# Antibody Fv substitutions against a Halodesulfurarchaeum thioesterase superfamily protein

The target was a thioesterase superfamily protein from Halodesulfurarchaeum.

Target sequence: MPDLLSTRITNRWVVRSSHANHLGTAHGGSIVKWMDEVGGMAAVRFAGQWCVTAHMDSVDFVQPIEVDDAVRVEGYVYEAGETSVQVHVEAFKEDMRTGEGELASEADIVYVAVDEDGEPSPVPELQIDSEEGERLKQAAESDSKAD

Starting Fv, numbered sequentially along each chain: VH: DVQLQESGPSLVKPSQTLSLTCSVTGDSGRRNIWSWIRKFPGNRLEYMGYVLTSEFQLYNPSLKSRISITRDTSKNQYYLDLNSVTTEDTATYYCANGNLKYWGQGTLVTVSA VL: DIVLTQSPATLSVTPGNSVSLSCRASQSVSKMLHWYQQKSHESPRLLIKFLSQSVSGIPSRFSGSGSGTDFTLSINSVETEDFGMYFCQQSNNMPFTFGGGTKLEIK

This is the structural model for those sequences.
Amino acid sequence: MPDLLSTRITNRWVVRSSHANHLGTAHGGSIVKWMDEVGGMAAVRFAGQWCVTAHMDSVDFVQPIEVDDAVRVEGYVYEAGETSVQVHVEAFKEDMRTGEGELASEADIVYVAVDEDGEPSPVPELQIDSEEGERLKQAAESDSKAD
Amino acid sequence: DVQLQESGPSLVKPSQTLSLTCSVTGDSGRRNIWSWIRKFPGNRLEYMGYVLTSEFQLYNPSLKSRISITRDTSKNQYYLDLNSVTTEDTATYYCANGNLKYWGQGTLVTVSA
Amino acid sequence: DIVLTQSPATLSVTPGNSVSLSCRASQSVSKMLHWYQQKSHESPRLLIKFLSQSVSGIPSRFSGSGSGTDFTLSINSVETEDFGMYFCQQSNNMPFTFGGGTKLEIK
């Protein structure tokens, strides 16, 4: 059974003017697109199948991200249904010099694994074999239930 | 429906790169990951890996230093490159969709001096 | 890697009789176990997906059962077109792995 930590996907971008409004602030849509891409990759890594976005439970924009900022996006699967995969995704404004990240946005996204006909398809059971994994699941569940 | 067709050389010399193309026709299959599988003499099947996007692939660890799976969305084609082949890479190579329901016809590749 | 062990390696059967093919996983694969048929000079053909789910276009005489680590493909009243190789495959863990196959042949 795939473990929560094995589903973790990280990717990085630098915000360019094409991602931002005329004031140099990244569009929320650009950030959400990156979060959905990372979340989708985590879901596919877990399910071993194509996955489609079914629902975004909440998207929180904690602070703005500006042109030339480095953005690190992390996602992991924290719960699985029969055909559904719940992914917690966080975007960090990253200091390129130190690598330290400050939370900028977060979301919980539900994906559904689909077969060749686009019908929902079974996914593996999620396993959590570490204290870190348990803390991450608990953190993601607290955010989800607050909604 | 969806049809897959492998193409490429049937004979490759040791130490060369084996390069194959999978062409997809019919329904675009854009809701799939695309896989390569090979069958050795003696009926042993090996899952080689898949491509999801130009930036996301997953490979069998036994092959990851030698394998590359890529796609060209504009041509609806997917590619396998296997570097530094040996006679032990002689097999029938198949492309398939992510849930391994649609398979190409297979192409035998022989690695021989 | 998850090892799938199929038995028997060869099974001889008279058409009209029923058979069962075994697949055993080295660790649990939940219900993420699939069955394929491959005849000479053909590509593998998906017969059963996710333990016991039917596949469109596959005769109802094929059925799957089992749990976790022990799986069975059943063929009720074998027909002459059923002879060939049968493989199990797991999709619970990457890399996906296949069993070594069972050859079904005429007795």

The structures and outcomes described here were computed, and no affinity measurement supports them.

## Heavy-chain R31Y and L52R, light-chain S30N

Heavy-chain R31, in CDR-H1, rested against target W50, and heavy-chain L52, in CDR-H2, lay against target V44 and W50. Light-chain S30 grazed target E125.

This mutant scored far below the starting design, which remained the reference, the best design so far. It could not be placed reliably on the target. Putting a charge against a hydrophobic patch at position 52 was a plausible cause, though any of the substitutions could have contributed.

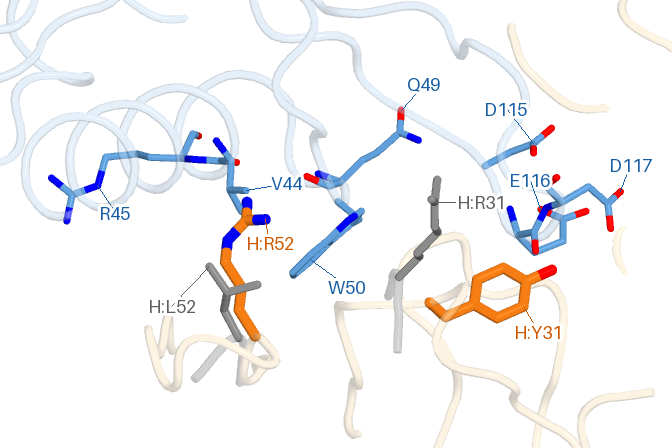
Heavy-chain L52R and R31Y overlaid on the reference pose near target V44 and W50, with old side chains gray, new ones orange and target residues blue. Each close-up shows one of several predicted models, with close polar atoms joined by dashes; the text goes by what most predictions agree on, which may be fewer bonds.

## Light-chain Q53E

Light-chain Q53, in CDR-L2, made only marginal contact with target P122. Glutamate kept its size and added a negative charge.

Predicted affinity decreased sharply, and no dependable binding pose emerged. So faint an original contact did not explain the loss.

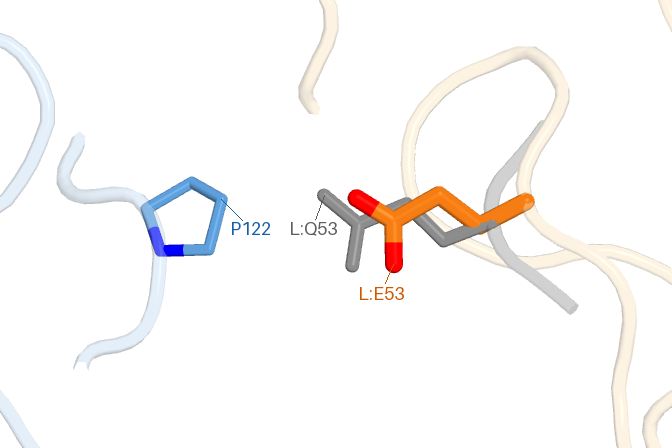
Light-chain Q53E beside target P122.

## Heavy-chain R30F and F56L, light-chain F50L

Heavy-chain R30 brushed target W50, while heavy-chain F56 lay on target I9 and M41. Light-chain F50 covered target P122.

The combination was predicted to be severely damaging, and its placement was uncertain. Leucine offers less flat surface than phenylalanine, so losing the rings may have weakened both patches, but the individual effects could not be separated.

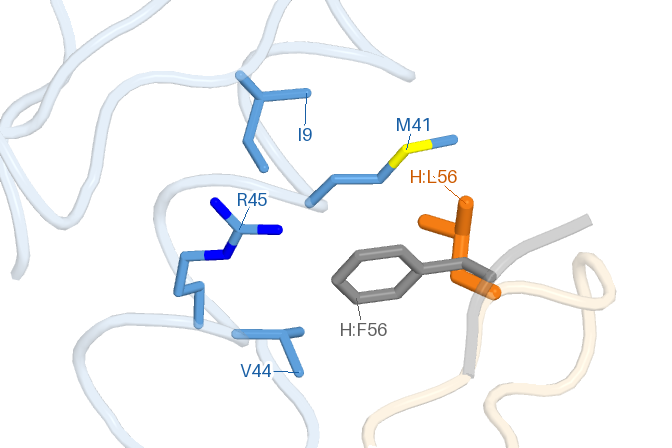
Heavy-chain F56L overlaid on the reference pose near target I9, M41, V44 and R45.

## Heavy-chain N99D and K101L, light-chain N92T

In CDR-H3, heavy-chain N99 hydrogen-bonded to target E116, and heavy-chain K101 formed a salt bridge with it. Light-chain N92 skimmed target M1, P2, P124 and E125.

The mutant underperformed badly in silico and had no trustworthy pose. Aspartate would face a like charge and leucine cannot form a salt bridge, so the likeliest explanation was that target E116 had lost its polar partners.

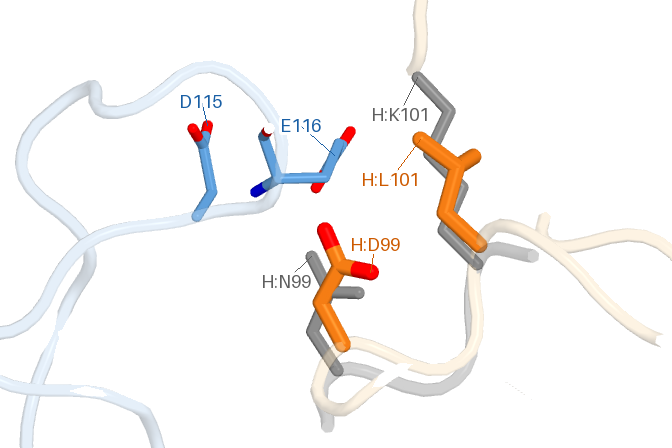
Heavy-chain N99D and K101L overlaid on the reference pose beside target D115 and E116.

## Heavy-chain I33L and N99T, light-chain F96W

Heavy-chain I33 sat against target V44, Q49 and W50, and heavy-chain N99 hydrogen-bonded to target E116. Light-chain F96, in CDR-L3, lay over target G48.

Predicted affinity increased, and this mutant became the reference. Each new residue kept its predecessor's partners, with threonine preserving the hydrogen bond. Leucine may have fitted more comfortably, or tryptophan may have covered more of the backbone that glycine leaves exposed. The gain could be credited only to the set.

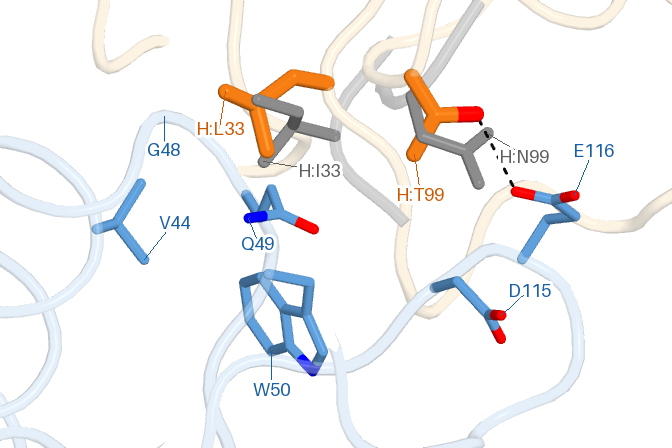
Heavy-chain I33L and N99T near target V44, Q49, W50 and E116.

## Heavy-chain L33G, light-chain S30K and N93D

Heavy-chain L33 contacted target V44, Q49 and W50. Light-chain S30 lay just within reach of target E125, and light-chain N93 rested on target M1 and hydrogen-bonded to its backbone.

By the score, the mutant was greatly inferior, and no reliable complex was obtained. Glycine probably left a hollow at position 33, and aspartate lacks the donor group of asparagine. Any attraction between the lysine and target E125 was evidently insufficient.

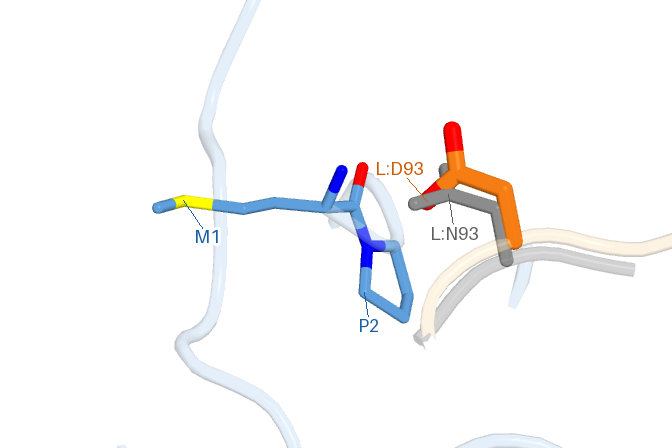
Light-chain N93D overlaid on the reference pose beside target M1 and P2.

## Heavy-chain L33Y, light-chain F50L and N93Y

Heavy-chain L33 occupied the patch around target V44, Q49 and W50. Light-chain F50 lay on target P122, and light-chain N93 bonded to the backbone of target M1.

These substitutions were predicted to be very damaging and left the pose unresolved. Tyrosine may have crowded position 33, which together with the glycine result suggested a preference for medium size. However, both mutants also replaced light-chain N93, and this one removed the ring at light-chain position 50.

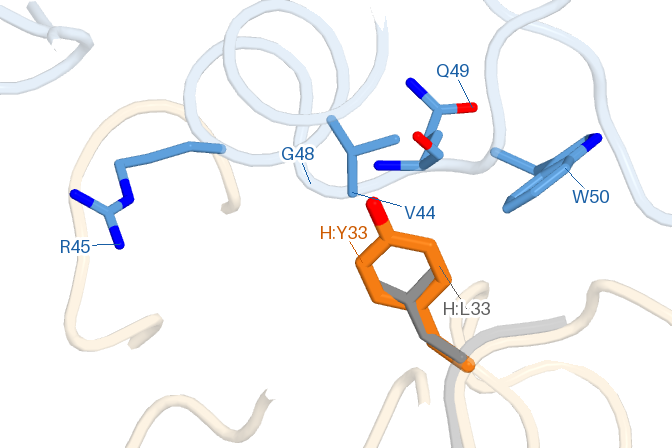
Heavy-chain L33Y overlaid on the reference pose near target V44, Q49 and W50.

## Heavy-chain W34R

Heavy-chain W34, in CDR-H1, had no persistent contact with the target. The substitution exchanged an aromatic side chain for a charged one.

The mutant outperformed the reference in silico and replaced it. Arginine made no lasting target contact either, so the contacts did not account for the gain. An indirect effect on the loop was possible, but this position usually points into the antibody core, so folding would be worth checking.

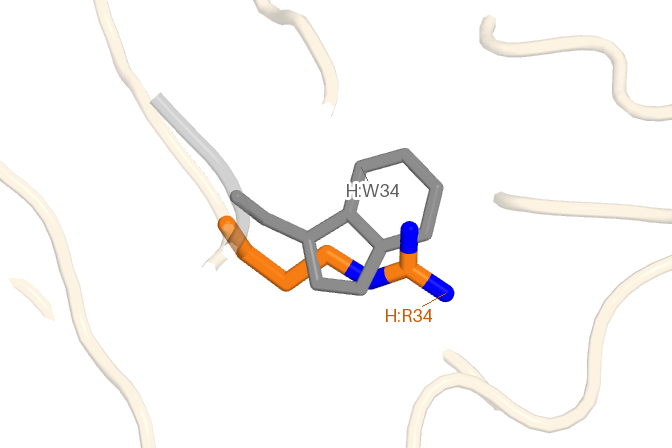
Heavy-chain W34R, with no target residue close enough to be drawn.

## Heavy-chain F56I and K101L, light-chain N93W

In the current reference, heavy-chain F56 lay against target M41, V44 and R45. Heavy-chain K101 paired with target E116, and light-chain N93 hydrogen-bonded to the target M1 backbone.

Predicted affinity decreased steeply. Isoleucine touched target I9 and M41 but no longer V44 or R45. Leucine and tryptophan still touched target E116 and M1, respectively, without the salt bridge or hydrogen bond. Heavy-chain L52 also lost target W50, and heavy-chain Y102 lost target E116. Nonpolar contact was apparently a poor replacement for the polar bonds, although the missing ring may also have mattered.

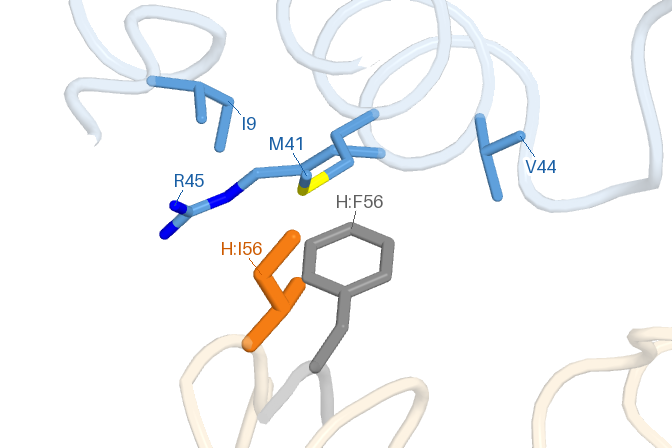
Heavy-chain F56I near target I9, M41, V44 and R45.

## Heavy-chain R30T and L58F, light-chain Q53E

Neither heavy-chain R30 nor L58 touched the target consistently, and light-chain Q53 grazed target P122.

The mutant scored about level with the reference and was not retained. The new heavy-chain residues stayed clear of the target, and glutamate still only brushed target P122. The earlier penalty for light-chain Q53E therefore seemed to depend on the surrounding sequence.

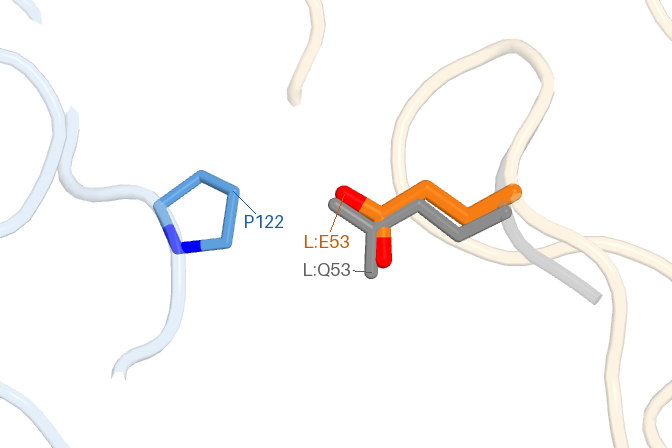
Light-chain Q53E next to target P122.

## Heavy-chain S54E, light-chain Q53E

Heavy-chain S54, in CDR-H2, had no regular target partner, while light-chain Q53 lay at the edge of target P122.

The pair was predicted to be tolerated, with no clear gain, and the reference stood. Neither glutamate acquired a new contact, which suggested that these peripheral positions could accept a charge in this background.

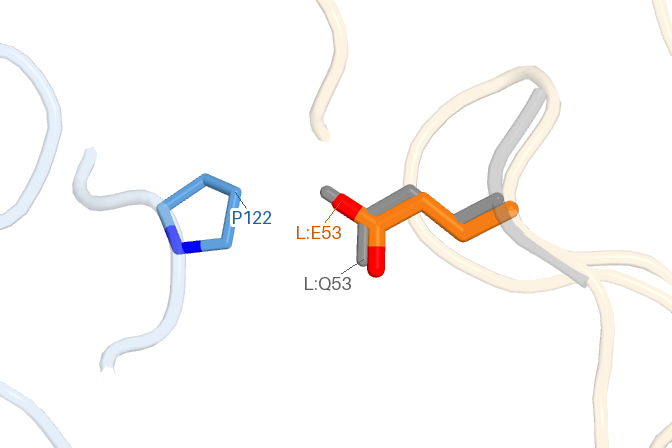
Light-chain Q53E and the neighboring target P122.

## Heavy-chain R31S, light-chain F50A

Heavy-chain R31 leaned on target W50, and light-chain F50 covered target P122.

This mutant was inferior by the score. Serine no longer reached target W50, although alanine still touched target P122. Light-chain Q53 moved against target P122 and light-chain N92 against target M1, without making up the difference. The short side chains probably buried less of the target's rings.

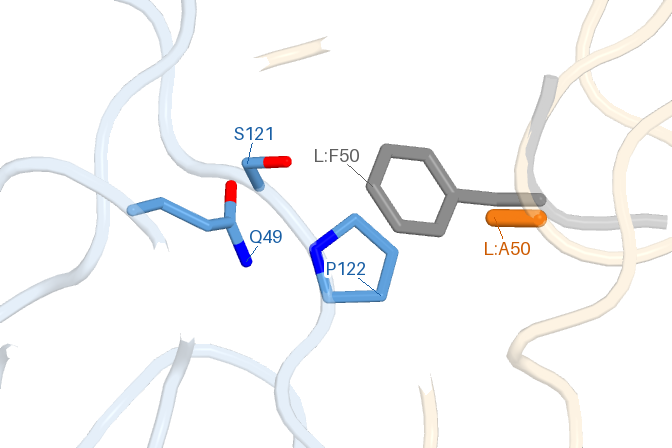
Light-chain F50A near target Q49, S121 and P122.

## Heavy-chain F56Y and Q57W, light-chain M32Y

Heavy-chain F56 contacted target M41, V44 and R45, and heavy-chain Q57 brushed target R45. Light-chain M32 stretched along target P122, V123 and P124.

The mutant scored far below the reference, with no credible pose. Every substitution added bulk, so crowding was plausible. Flexible methionine may have followed the proline-rich loop better than tyrosine could, but that change was not tested alone.

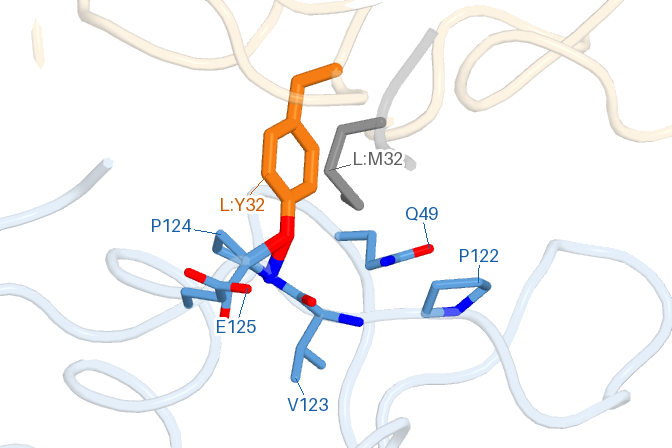
Light-chain M32Y near target P122, V123 and P124.

## Heavy-chain Y50S and L58F

In CDR-H2, heavy-chain Y50 only skimmed target V44 and R45, and heavy-chain L58 had no stable target contact.

The pair was predicted to be advantageous and became the reference. Serine stayed off the target, while phenylalanine settled against target V44, R45 and G48. Heavy-chain Q57 also gained a backbone hydrogen bond to target R45. Heavy-chain L58F had made no steady contact while the tyrosine was present, so shrinking position 50 probably made room for the ring.

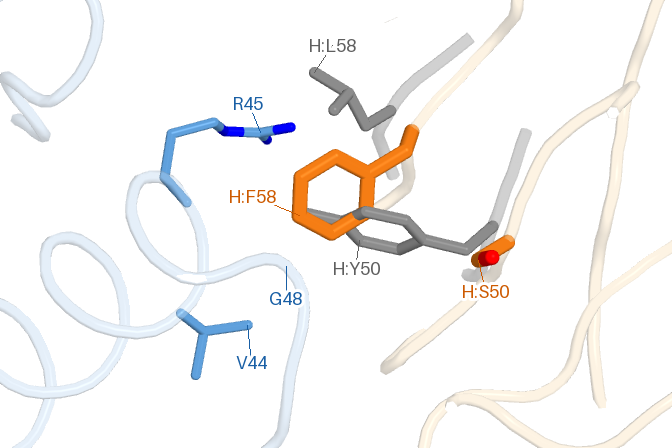
Heavy-chain L58F and Y50S near target V44, R45 and G48.

## Heavy-chain T99S

Heavy-chain T99 hydrogen-bonded to target E116. The substitution removed a methyl group and kept the hydroxyl.

Predicted affinity was essentially unchanged, and threonine was kept. Serine made the same hydrogen bond, suggesting that the methyl contributed little.

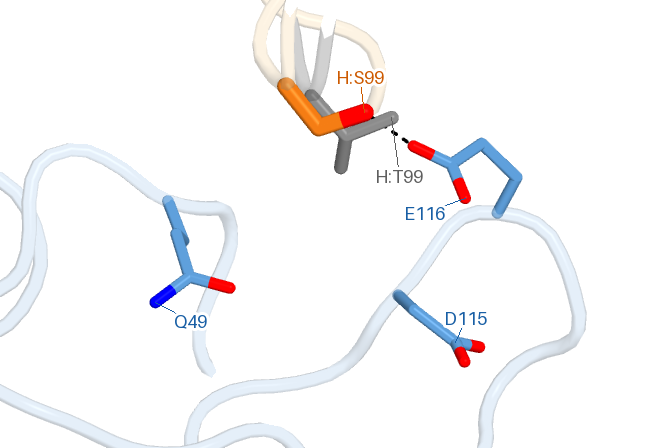
Heavy-chain T99S near target Q49, D115 and E116.

## The resulting design

The best design carried heavy-chain I33L, W34R, Y50S, L58F and N99T with light-chain F96W. It scored far above the starting design, and its interface was predicted with confidence.

Final sequence: VH: DVQLQESGPSLVKPSQTLSLTCSVTGDSGRRNLRSWIRKFPGNRLEYMGSVLTSEFQFYNPSLKSRISITRDTSKNQYYLDLNSVTTEDTATYYCANGTLKYWGQGTLVTVSA VL: DIVLTQSPATLSVTPGNSVSLSCRASQSVSKMLHWYQQKSHESPRLLIKFLSQSVSGIPSRFSGSGSGTDFTLSINSVETEDFGMYFCQQSNNMPWTFGGGTKLEIK

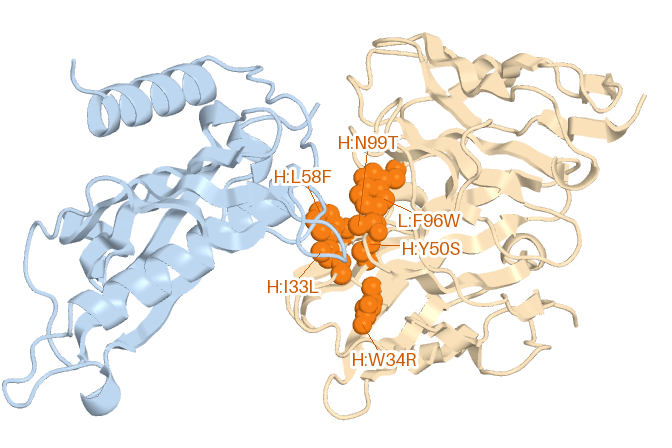
The final complex, with the target pale blue, the binder pale orange and side chains that differ from the start as orange spheres.

## What the predictions favored for this target

Across target M41, V44, R45, G48, Q49 and W50, the predictions favored closely fitted, mostly nonpolar side chains. These were leucines at heavy-chain 33 and 52, phenylalanines at heavy-chain 56 and 58 alongside a small residue at 50, and tryptophan at light-chain 96. Long heavy-chain R31 covered target W50, and the backbones of heavy-chain Q57 and G98 bonded to target R45 and Q49.

The acidic target residues were matched by donors and positive charges. Target E116 took a small hydroxyl residue at heavy-chain 99 and lysine at 101, with heavy-chain Y102 alongside. Light-chain K31 and K49 paired with target E82 and D115, though neither was varied. Light-chain M32 and F50 covered the target loop around P122, and light-chain N93 held the target M1 backbone.

The predictions disfavored mutants that removed these polar bonds, placed an acid beside target E116 or a charge at heavy-chain 52, or markedly shrank or enlarged the main packing residues. Most of that evidence came from combined substitutions, so it supported these patterns more firmly than any single residue choice.